The target is small ribosomal subunit protein bS20 from Puia dinghuensis: MANHKATKKDVRQAEKRRDRNRYYGKTTRNAIRDLRAIKEQKEAGEKMPEVASMIDKLAKKGVIHKNKAANLKSKLARKVNSLAAAK

The starting binder is an antibody Fv: VH: QVQLVQSGAEVKKPGASVKVSCKASGYTFDDSAINWVRQATGQGLEWMGGMNLEFDRIGYAQKFQGRVTMTTNTAISTAYMELSSLRSEDTAVYYCVRAEMYDTGGGTADALDPWGQGTLVTVSS VL: QSVLTQPPSASGTPGQRVTISCSGSSSIFRGYDVSWYQQLPGTAPKLLIYSYNNRPSGVPDRFSGSKSGTSASLAIGGLQSEDEADYYCAAGDDGFFTDWVFGGGTRLTVL

Co-folded model of the target and the binder:
Amino acid sequence: MANHKATKKDVRQAEKRRDRNRYYGKTTRNAIRDLRAIKEQKEAGEKMPEVASMIDKLAKKGVIHKNKAANLKSKLARKVNSLAAAK
Amino acid sequence: QVQLVQSGAEVKKPGASVKVSCKASGYTFDDSAINWVRQATGQGLEWMGGMNLEFDRIGYAQKFQGRVTMTTNTAISTAYMELSSLRSEDTAVYYCVRAEMYDTGGGTADALDPWGQGTLVTVSS
Amino acid sequence: QSVLTQPPSASGTPGQRVTISCSGSSSIFRGYDVSWYQQLPGTAPKLLIYSYNNRPSGVPDRFSGSKSGTSASLAIGGLQSEDEADYYCAAGDDGFFTDWVFGGGTRLTVL
């Protein structure tokens, strides 16, 4: 009796998708880490659109849910705006 | 300095629940990840689950799915792990631990540092 | 299920070099970085090595790590009595796959 299992192609494709998603996820996490290290509001504000785009790309690829992407962007925007208030 | 301080030892009867707390200090709690790892006496480390507060994600090990709940109170920088329907095999030291990104020279990698001091939970009839 | 396999024990005498292996599936070693933890008796684990061969500040340089294929190794040179402990490898990340796995641990005895 044949077992139901993924083909070699299906396994290879799933591994590639996981690897690609991990790469994009890690790249985005690094960008967020770098954004948070910026202390000057103008510089952080200039970087924010790029980081937001990376987060949206994760949601478009299905790596994170769109609601989580929106929440994360909102949290980052508030942190960027708070740098001006600290002055 | 970054520090995780856990609640004190607990003694429970089978069928009860336990909730262990983990208070963080010395870093921004809301942008971090907290994991829970347990260790039965004389045994190895076993990952139970974790929360990434930055991405608003939570994950439980399959073995504990349905019995474990992980929560936070960010106002006091505290994480909680609750384990229900306790059995004698749940007797262990329970650790909270932060996952953090470290520079590797060519990128970054995650690792577990620091660890809380551990909370002994004893389940006995 | 993904498992990291370590020898259950290792031993050496003061001054020797000891290695502890950690092997697993190709998916673990392709997808995650391996880190090493020292657990002295009665204490919490402590980070020794991250991403196979990186040593955090405060860890003596006699601790080192390496990777080969689907295996990672921890090396302890100039073995000292204080190195008698349990050693664990682990793999995982706290991004999108919040899934950590530990090796079974290696008890190192210093004779």
């Amino acid at each position: 009796m044949a077992n139901h299992k993924a083909t070699k192609k299906d396994v290879r494709q799933a591994e590639k998708r996981r690897d690609r998603n991990r790469y994009y996820g890690k790249t985005t996490r690094n960008a967020i880490r770098d954004l948070r290290a910026i202390k000057e509001q103008k510089e952080a504000g200039e970087k924010m659109p790029e980081v937001a785009s990376m987060i949206d790309k994760l949601a478009k690829k299905g790596v994170i849910h769109k609601n989580k992407a929106a929440n994360l962007k909102s949290k980052l925007a508030r942190k960027v705006n708070s740098l001006a208030a600290a002055k | 300095q970054v520090q995780l301080v856990q609640s004190g030892a607990e003694v429970k009867k089978p069928g009860a629940s336990v909730k262990v707390s983990c208070k963080a200090s010395g870093y921004t709690f809301d942008d971090s990840a907290i994991n829970w790892v347990r260790q039965a006496t004389g045994q190895g480390l076993e990952w139970m689950g974790g929360m990434n507060l930055e991405f608003d994600r939570i994950g439980y090990a399959q073995k504990f799915q349905g019995r474990v709940t992980m929560t936070t109170n960010t106002a006091i920088s505290t994480a909680y792990m609750e384990l229900s329907s306790l059995r004698s095999e749940d007797t262990a030291v329970y650790y909270c631990v932060r996952a953090e990104m470290y520079d590797t020279g060519g990128g970054t990698a995650d690792a577990l540092d620091p660890w809380g001091q551990g909370t002994l939970v004893t389940v006995s009839s | 299920q993904s498992v990291l396999t370590q020898p259950p024990s290792a031993s050496g005498t003061p001054g020797q070099r000891v290695t502890i292996s950690c092997s697993g599936s190709s998916s673990i070693f392709r997808g995650y970085d391996v880190s090493w933890y020292q657990q002295l008796p009665g204490t919490a684990p402590k980070l020794l090595i991250y991403s196979y061969n990186n040593r955090p500040s405060g860890v003596p340089d006699r601790f080192s790590g390496s990777k080969s294929g689907t295996s990672a190794s921890l090396a302890i040179g100039g073995l000292q009595s204080e190195d008698e402990a349990d050693y664990y490898c682990a793999a995982g990340d706290d991004g999108f796959f919040t899934d950590w796995v530990f090796g079974g641990g290696t008890r190192l005895t210093v004779l």

The site is mostly helical and rich in positive charge, with target residues R22, K26, R29, R33, R36, K68 and K75. Its nonpolar surface includes G25, I32, L58, L72 and the loop residues V63 and I64. Binder residues are marked heavy or light and numbered sequentially along each chain; unmarked residues belong to the target. Every structure and binding effect described here is computed rather than measured.

What happens when heavy D110S removes a salt bridge to R29, and light G31Y enlarges a residue whose backbone hydrogen-bonds to R22? The mutant ranks worse than the start, which remains the incumbent, or best design so far. Light Y31 reaches R18 and D19, but heavy S110 makes no steady contact. Leaving R29 without a replacement partner may be part of the cost.

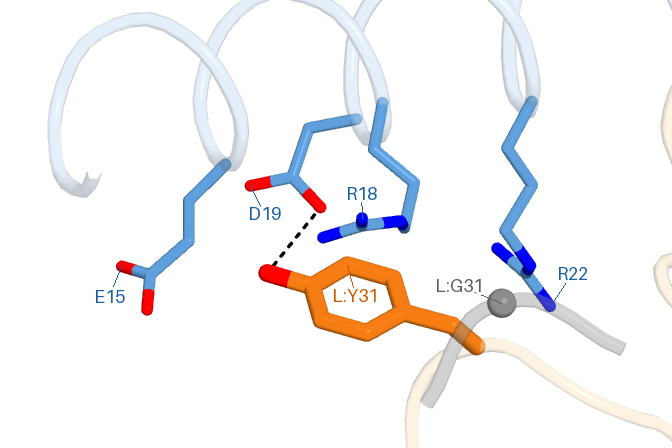
Light G31Y is shown with the old side chain gray, the new one orange, and target E15, R18, D19 and R22 blue. Each close-up shows one of several predicted models, with close polar atoms joined by dashes; only those that persist from model to model count as bonds in the text.

Light D94 and light G95 only graze R29, so how do light D94T and light G95L fare? The pair is predicted to be deleterious. The threonine's backbone bonds to R29 and the leucine lies against G25, R29 and V63, while light F97 leaves R22. These contacts do not readily explain the result.

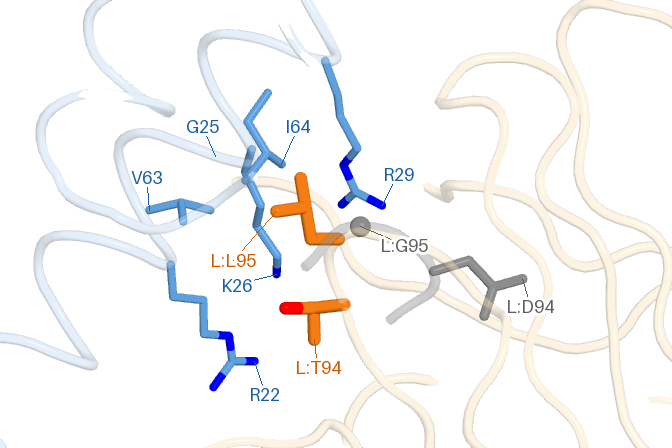
Light G95L and light D94T appear with target G25, R29 and V63.

What if light G31Y, at the R22 contact, accompanies heavy M101R and heavy T108S? The methionine rests against R29, N30 and R33, and the threonine hydrogen-bonds to K26 and N30. This mutant comes out behind in the prediction. Both new heavy residues bond to N30, but heavy R101 brings positive charge close to R29 and R33, suggesting repulsion.

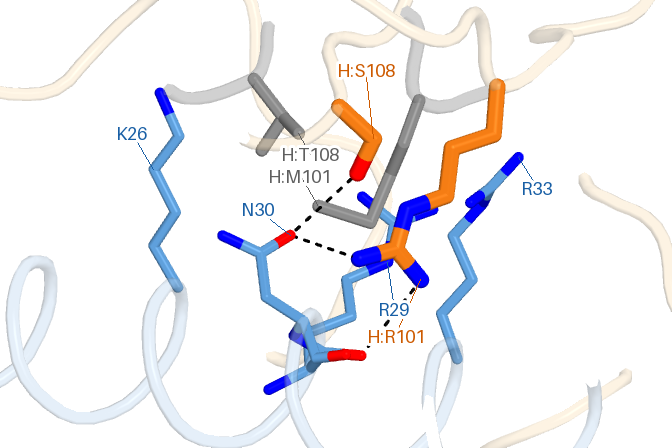
Heavy M101R and heavy T108S appear with target K26, R29, N30 and R33.

How does the binder respond to light Y32E, light D93T and light G95R? The tyrosine lies against R22, the aspartate pairs with it, and the glycine grazes R29. The mutant ranks far worse, and the complex cannot be modelled reliably. Replacing two partners of R22 while adding positive charge near R29 is a plausible cause.

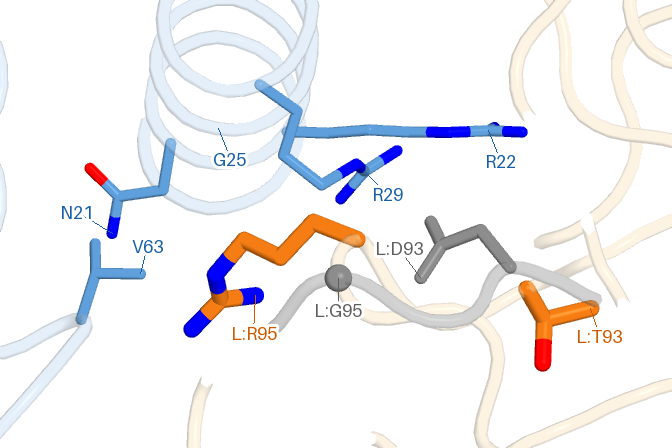
Light G95R and light D93T appear with target R22, G25 and R29.

What follows from heavy E54I, at a salt bridge to R36, plus light Y32F, against R22? The mutant is predicted to bind more weakly. The phenylalanine still meets R22, but the isoleucine only brushes I32, R36 and L72, and heavy D103 loses its bridge to R33. Two charge pairs seem to be surrendered for little in return.

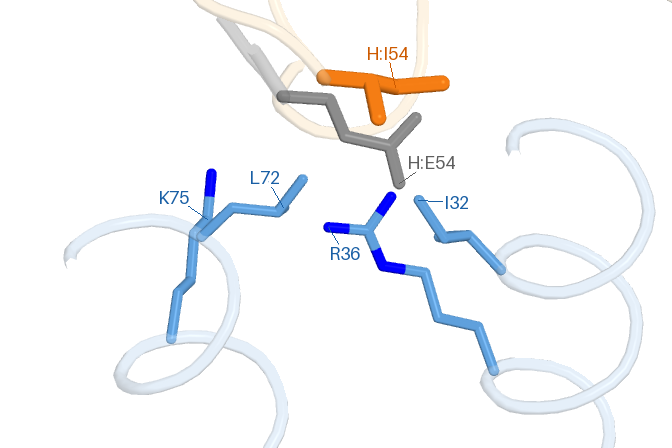
Heavy E54I appears with target I32, R36 and L72.

What about heavy E54L at that R36 bridge, with heavy N52D at a position lacking steady contact and heavy T108S beside K26 and N30? The combination is predicted to be beneficial and becomes the incumbent. Heavy D52 forms a salt bridge with R29, while heavy L54 lies against R29 and bonds through its backbone to K68. Heavy S108 only grazes N30, and heavy D110 switches from R29 to K26. Giving R29 both a countercharge and a nonpolar neighbour may help, though no single mutation can be credited.

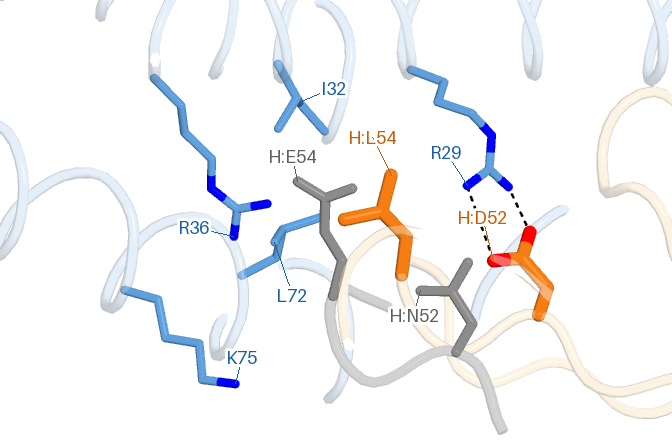
Heavy E54L and heavy N52D appear with target R29, I32 and R36.

What do heavy D52Q, at the new R29 bridge, and heavy M101N, against R29 and N30, do together? They are predicted to be strongly harmful. The asparagine hydrogen-bonds to N30 and R33, but the neutral glutamine hardly reaches R29. The missing charge pair probably contributes.

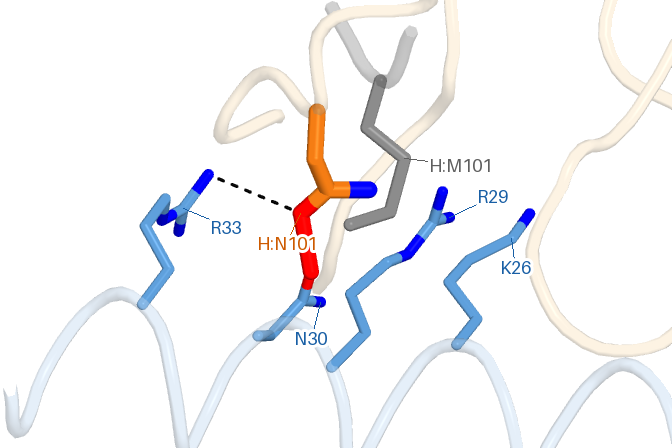
Heavy M101N appears with target R29, N30 and R33.

How do heavy F55Y and heavy D110F change things? The original ring contacts T28, R29, I32, L58, I64 and L72, and the aspartate pairs with K26. This mutant is predicted to bind more tightly, and both mutations are kept. Heavy Y55 hydrogen-bonds to the backbone of G25 and R29 while still touching L58 and I64, and heavy F110 settles against R29. Tyrosine may suit a patch that mixes nonpolar side chains with accessible backbone, and aromatic rings often sit well against arginine.

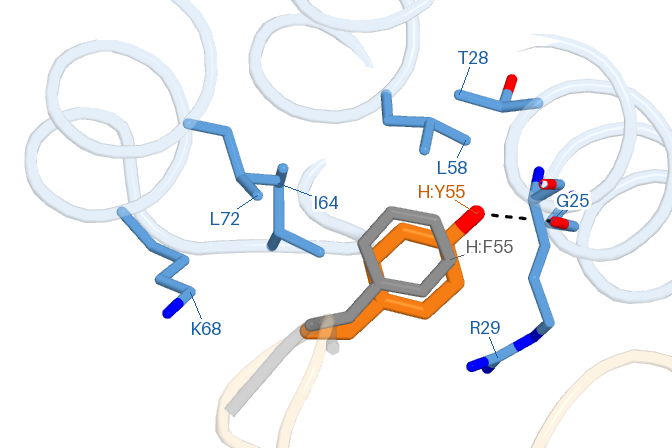
Heavy F55Y appears with target G25, R29, L58 and I64.

What is the effect of heavy D103E, light D93I and light F96L? The aspartates pair with R33 and R22 respectively, and the ring covers N21, R22, G25 and V63. The mutant ranks worse. Both salt bridges disappear, even though glutamate keeps its charge, and the leucine retains only V63. Reach and shape appear to matter alongside chemical class.

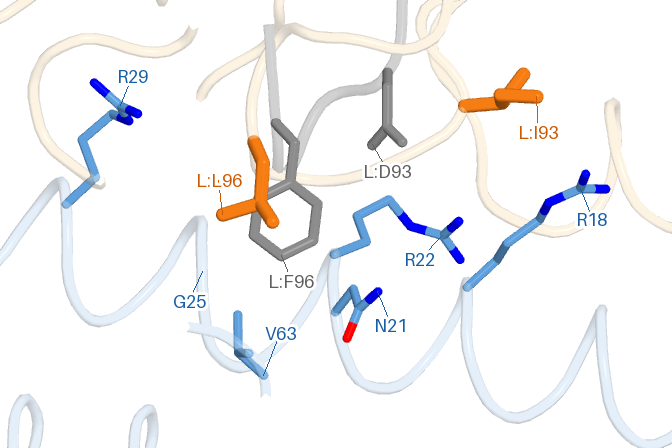
Light F96L and light D93I appear with target N21, R22, G25 and V63.

What if heavy Y55H replaces the ring bonded to G25 and R29, while light G31D replaces a glycine grazing R22? Predicted binding is much weaker, with no dependable placement on the target. The smaller, more polar histidine may be unable to span the tyrosine's contacts, but the aspartate could also be responsible.

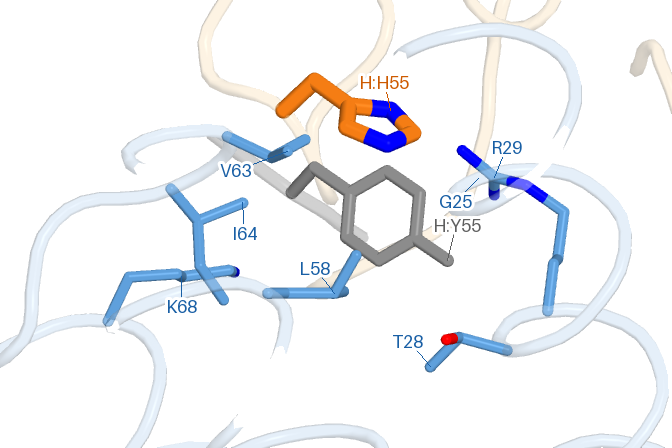
Heavy Y55H appears with target G25, R29, L58 and I64.

Where do heavy R57Q, at a hydrogen bond to the V63 backbone, and light Y32F, against R22, leave the design? It comes out behind in the prediction. Both replacements preserve those contacts, yet light F96 loses touch with R22 and G25, so the cost may be indirect.

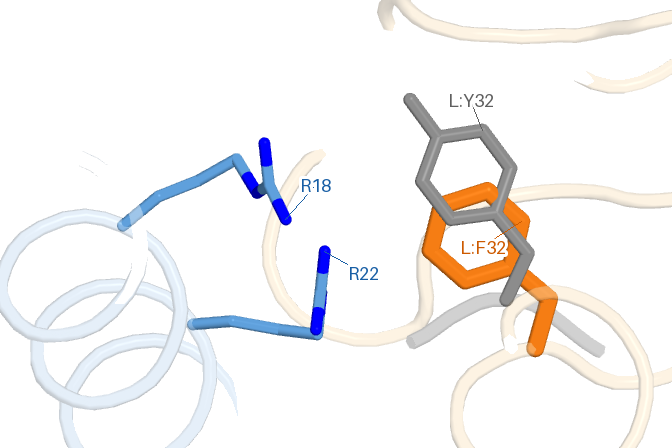
Light Y32F appears with target R18 and R22.

How do heavy D30Q, heavy L54W and light G95Y fare? The aspartate pairs with K75, the leucine rests on R29, and the glycine skims R22, G25, K26 and R29. The set is predicted to be strongly deleterious and yields no trustworthy bound structure. Two bulky rings might crowd the interface, on top of the lost charge.

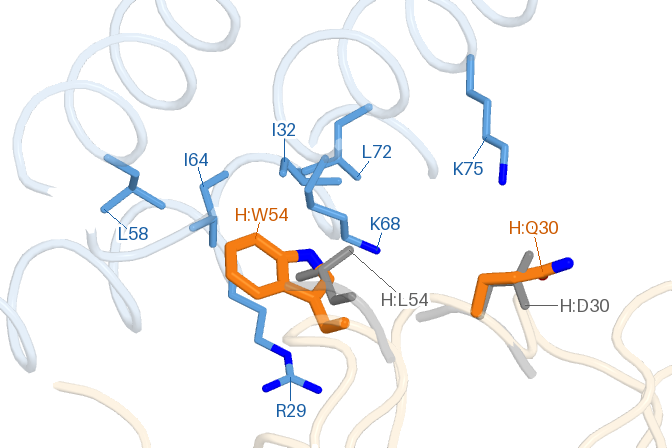
Heavy L54W and heavy D30Q appear with target R29, I32 and K75.

What happens with light G95Q at that same glycine, plus heavy R57I at the bond to V63? The mutant ranks worse. The glutamine bonds to the backbone of R22, G25 and K26, but the isoleucine cannot keep the V63 bond, and light R30 loses its salt bridge to D19. The losses apparently outweigh the additions.

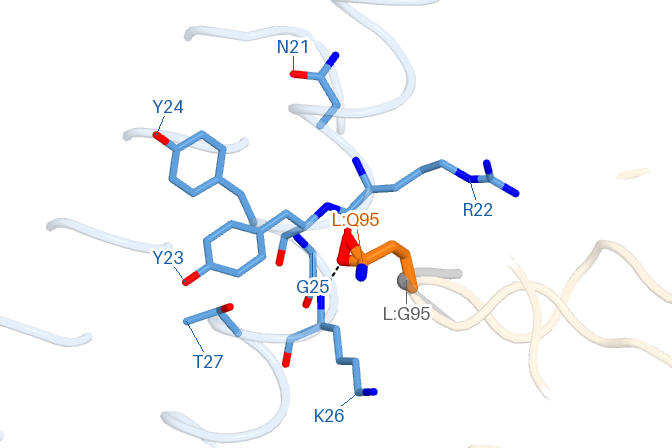
Light G95Q appears with target R22, G25 and K26.

What comes of light D94K, reversing a charge paired with K26, and light F97G, removing a ring from R29? The mutant comes out ahead in the prediction and takes over as incumbent. The lysine lies along R22, and the glycine scarcely reaches R29. Heavy M101 shifts from N30 and R33 to K26, and the light G31 backbone bonds to R22. The contacts give no clear reason for the gain.

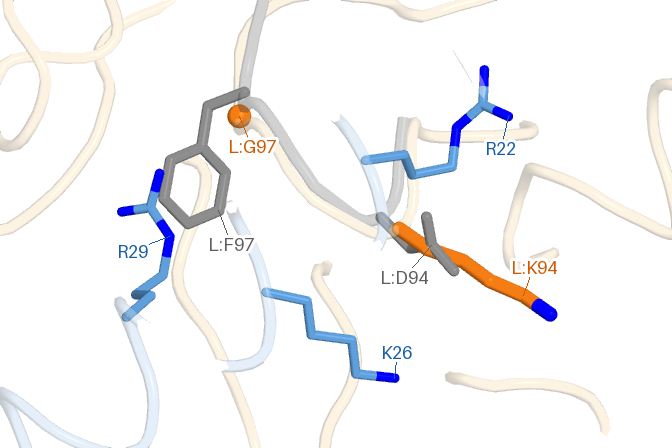
Light D94K and light F97G appear with target R22, K26 and R29.

What if heavy D52E lengthens the acid paired with R29, and heavy Y55W enlarges the ring bonded to G25 and R29? The mutant ranks far worse. Glutamate keeps the bridge, and tryptophan makes broad contact, including I32 and L72. However, the ring's backbone bonds vanish, as does the heavy D103 bridge to R33, and nonpolar contact may be a poor substitute.

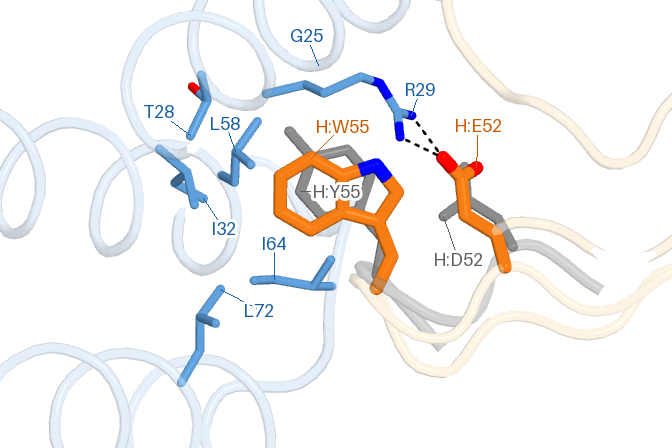
Heavy Y55W and heavy D52E appear with target G25, R29, I32 and L72.

How does the design take heavy D52K, at the R29 bridge, with heavy L53K, at a faint contact with K68? It is predicted to bind far more weakly, and no convincing complex emerges. Two added lysines, one replacing an acid, are probably repelled by this basic surface.

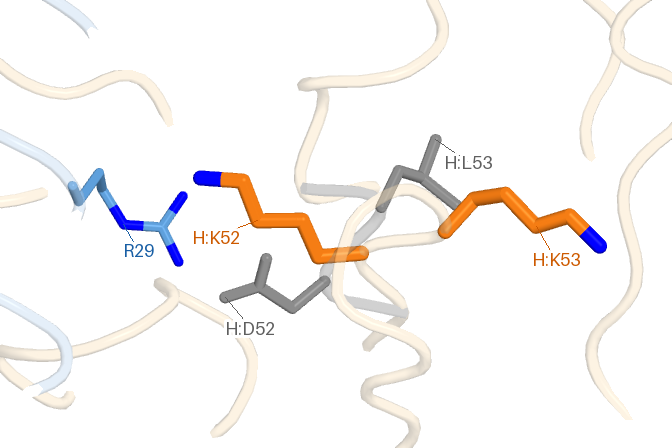
Heavy D52K and heavy L53K appear with target R29, with the mutant laid onto the earlier design's pose.

What results from heavy Y55F, heavy I58T and light K94D? The tyrosine bonds to G25 and R29, the isoleucine has no stable contact, and the lysine touches R22. Together the mutations are predicted to be harmful. The phenylalanine keeps L58 and I64 but lacks the hydrogen bonds, the threonine stays out of steady contact, and the aspartate only grazes R22. The missing hydroxyl is one likely contributor.

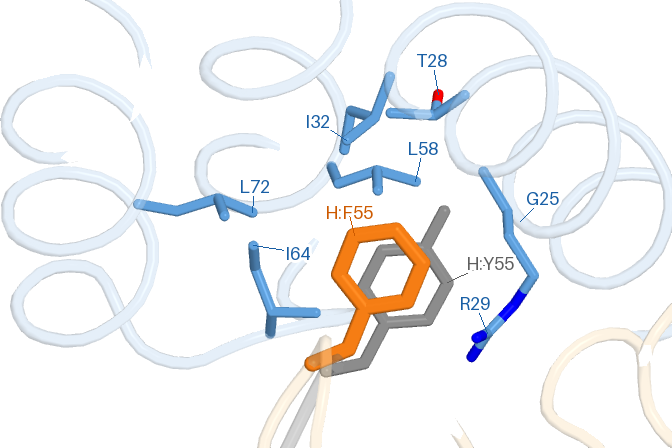
Heavy Y55F appears with target G25, R29, I32 and L58.

What if heavy Y55F, at those backbone bonds, is paired with heavy F110D, which replaces a ring against R29? This mutant ranks worse, so the incumbent stands. The tyrosine's bonds are again absent. Heavy D110 bridges to R29, but heavy D52 and heavy L54 lose their contacts there, suggesting that the two acids compete for one arginine.

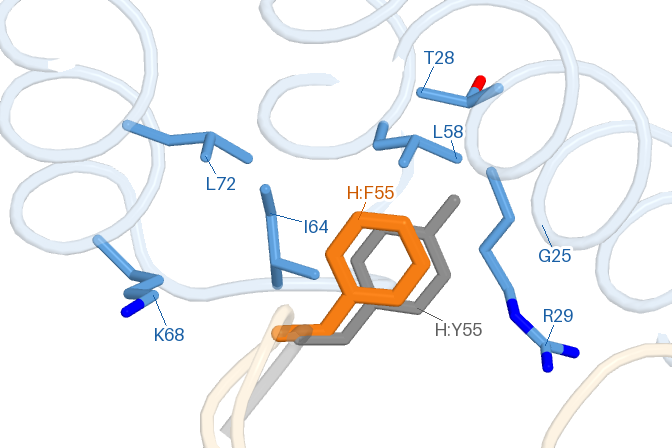
Heavy Y55F appears with target G25, R29, I64 and K68.

The best design carries heavy N52D, heavy E54L, heavy F55Y, heavy T108S, heavy D110F, light D94K and light F97G. It ranks far better than the start, and its interface is predicted with confidence.

Its sequence is: VH: QVQLVQSGAEVKKPGASVKVSCKASGYTFDDSAINWVRQATGQGLEWMGGMDLLYDRIGYAQKFQGRVTMTTNTAISTAYMELSSLRSEDTAVYYCVRAEMYDTGGGSAFALDPWGQGTLVTVSS VL: QSVLTQPPSASGTPGQRVTISCSGSSSIFRGYDVSWYQQLPGTAPKLLIYSYNNRPSGVPDRFSGSKSGTSASLAIGGLQSEDEADYYCAAGDKGFGTDWVFGGGTRLTVL

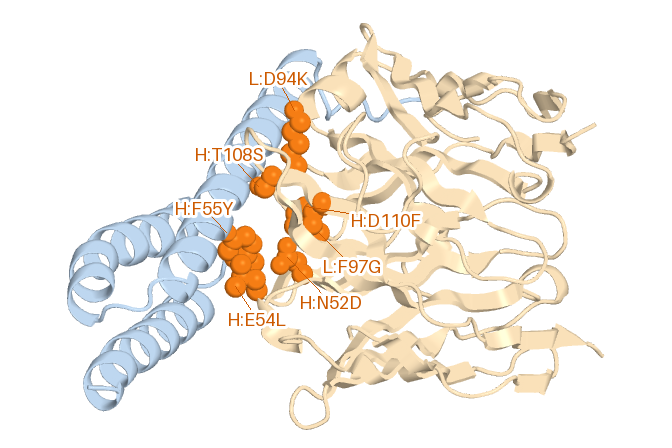
The final complex shows the target in pale blue, the binder in pale orange, and side chains that differ from the start as orange spheres.

The predictions favor a binder that surrounds R29 with an aspartate at heavy 52 and nonpolar side chains at heavy L54, heavy M101 and heavy F110. Beside them, they favor tyrosine at heavy 55, which combines contact with L58 and I64 with hydrogen bonds to the target backbone. Acids at heavy 30, heavy 31, heavy 103 and light 93 meet K75, R36, R33 and R22 respectively. Light R30 pairs with D19, heavy S108 bonds to K26 and N30, and heavy R57 and the ring of light F96 hold the region around V63.

The predictions disfavor positive charge at heavy 52 or heavy 101, other rings at heavy 55, removal of the acid at light 93, and replacement of the glycines at light 31 and light 95. Because the mutations always come in groups, these preferences are inferences. Charge appears to matter position by position, since the best design gains a lysine and sheds acids against a basic target.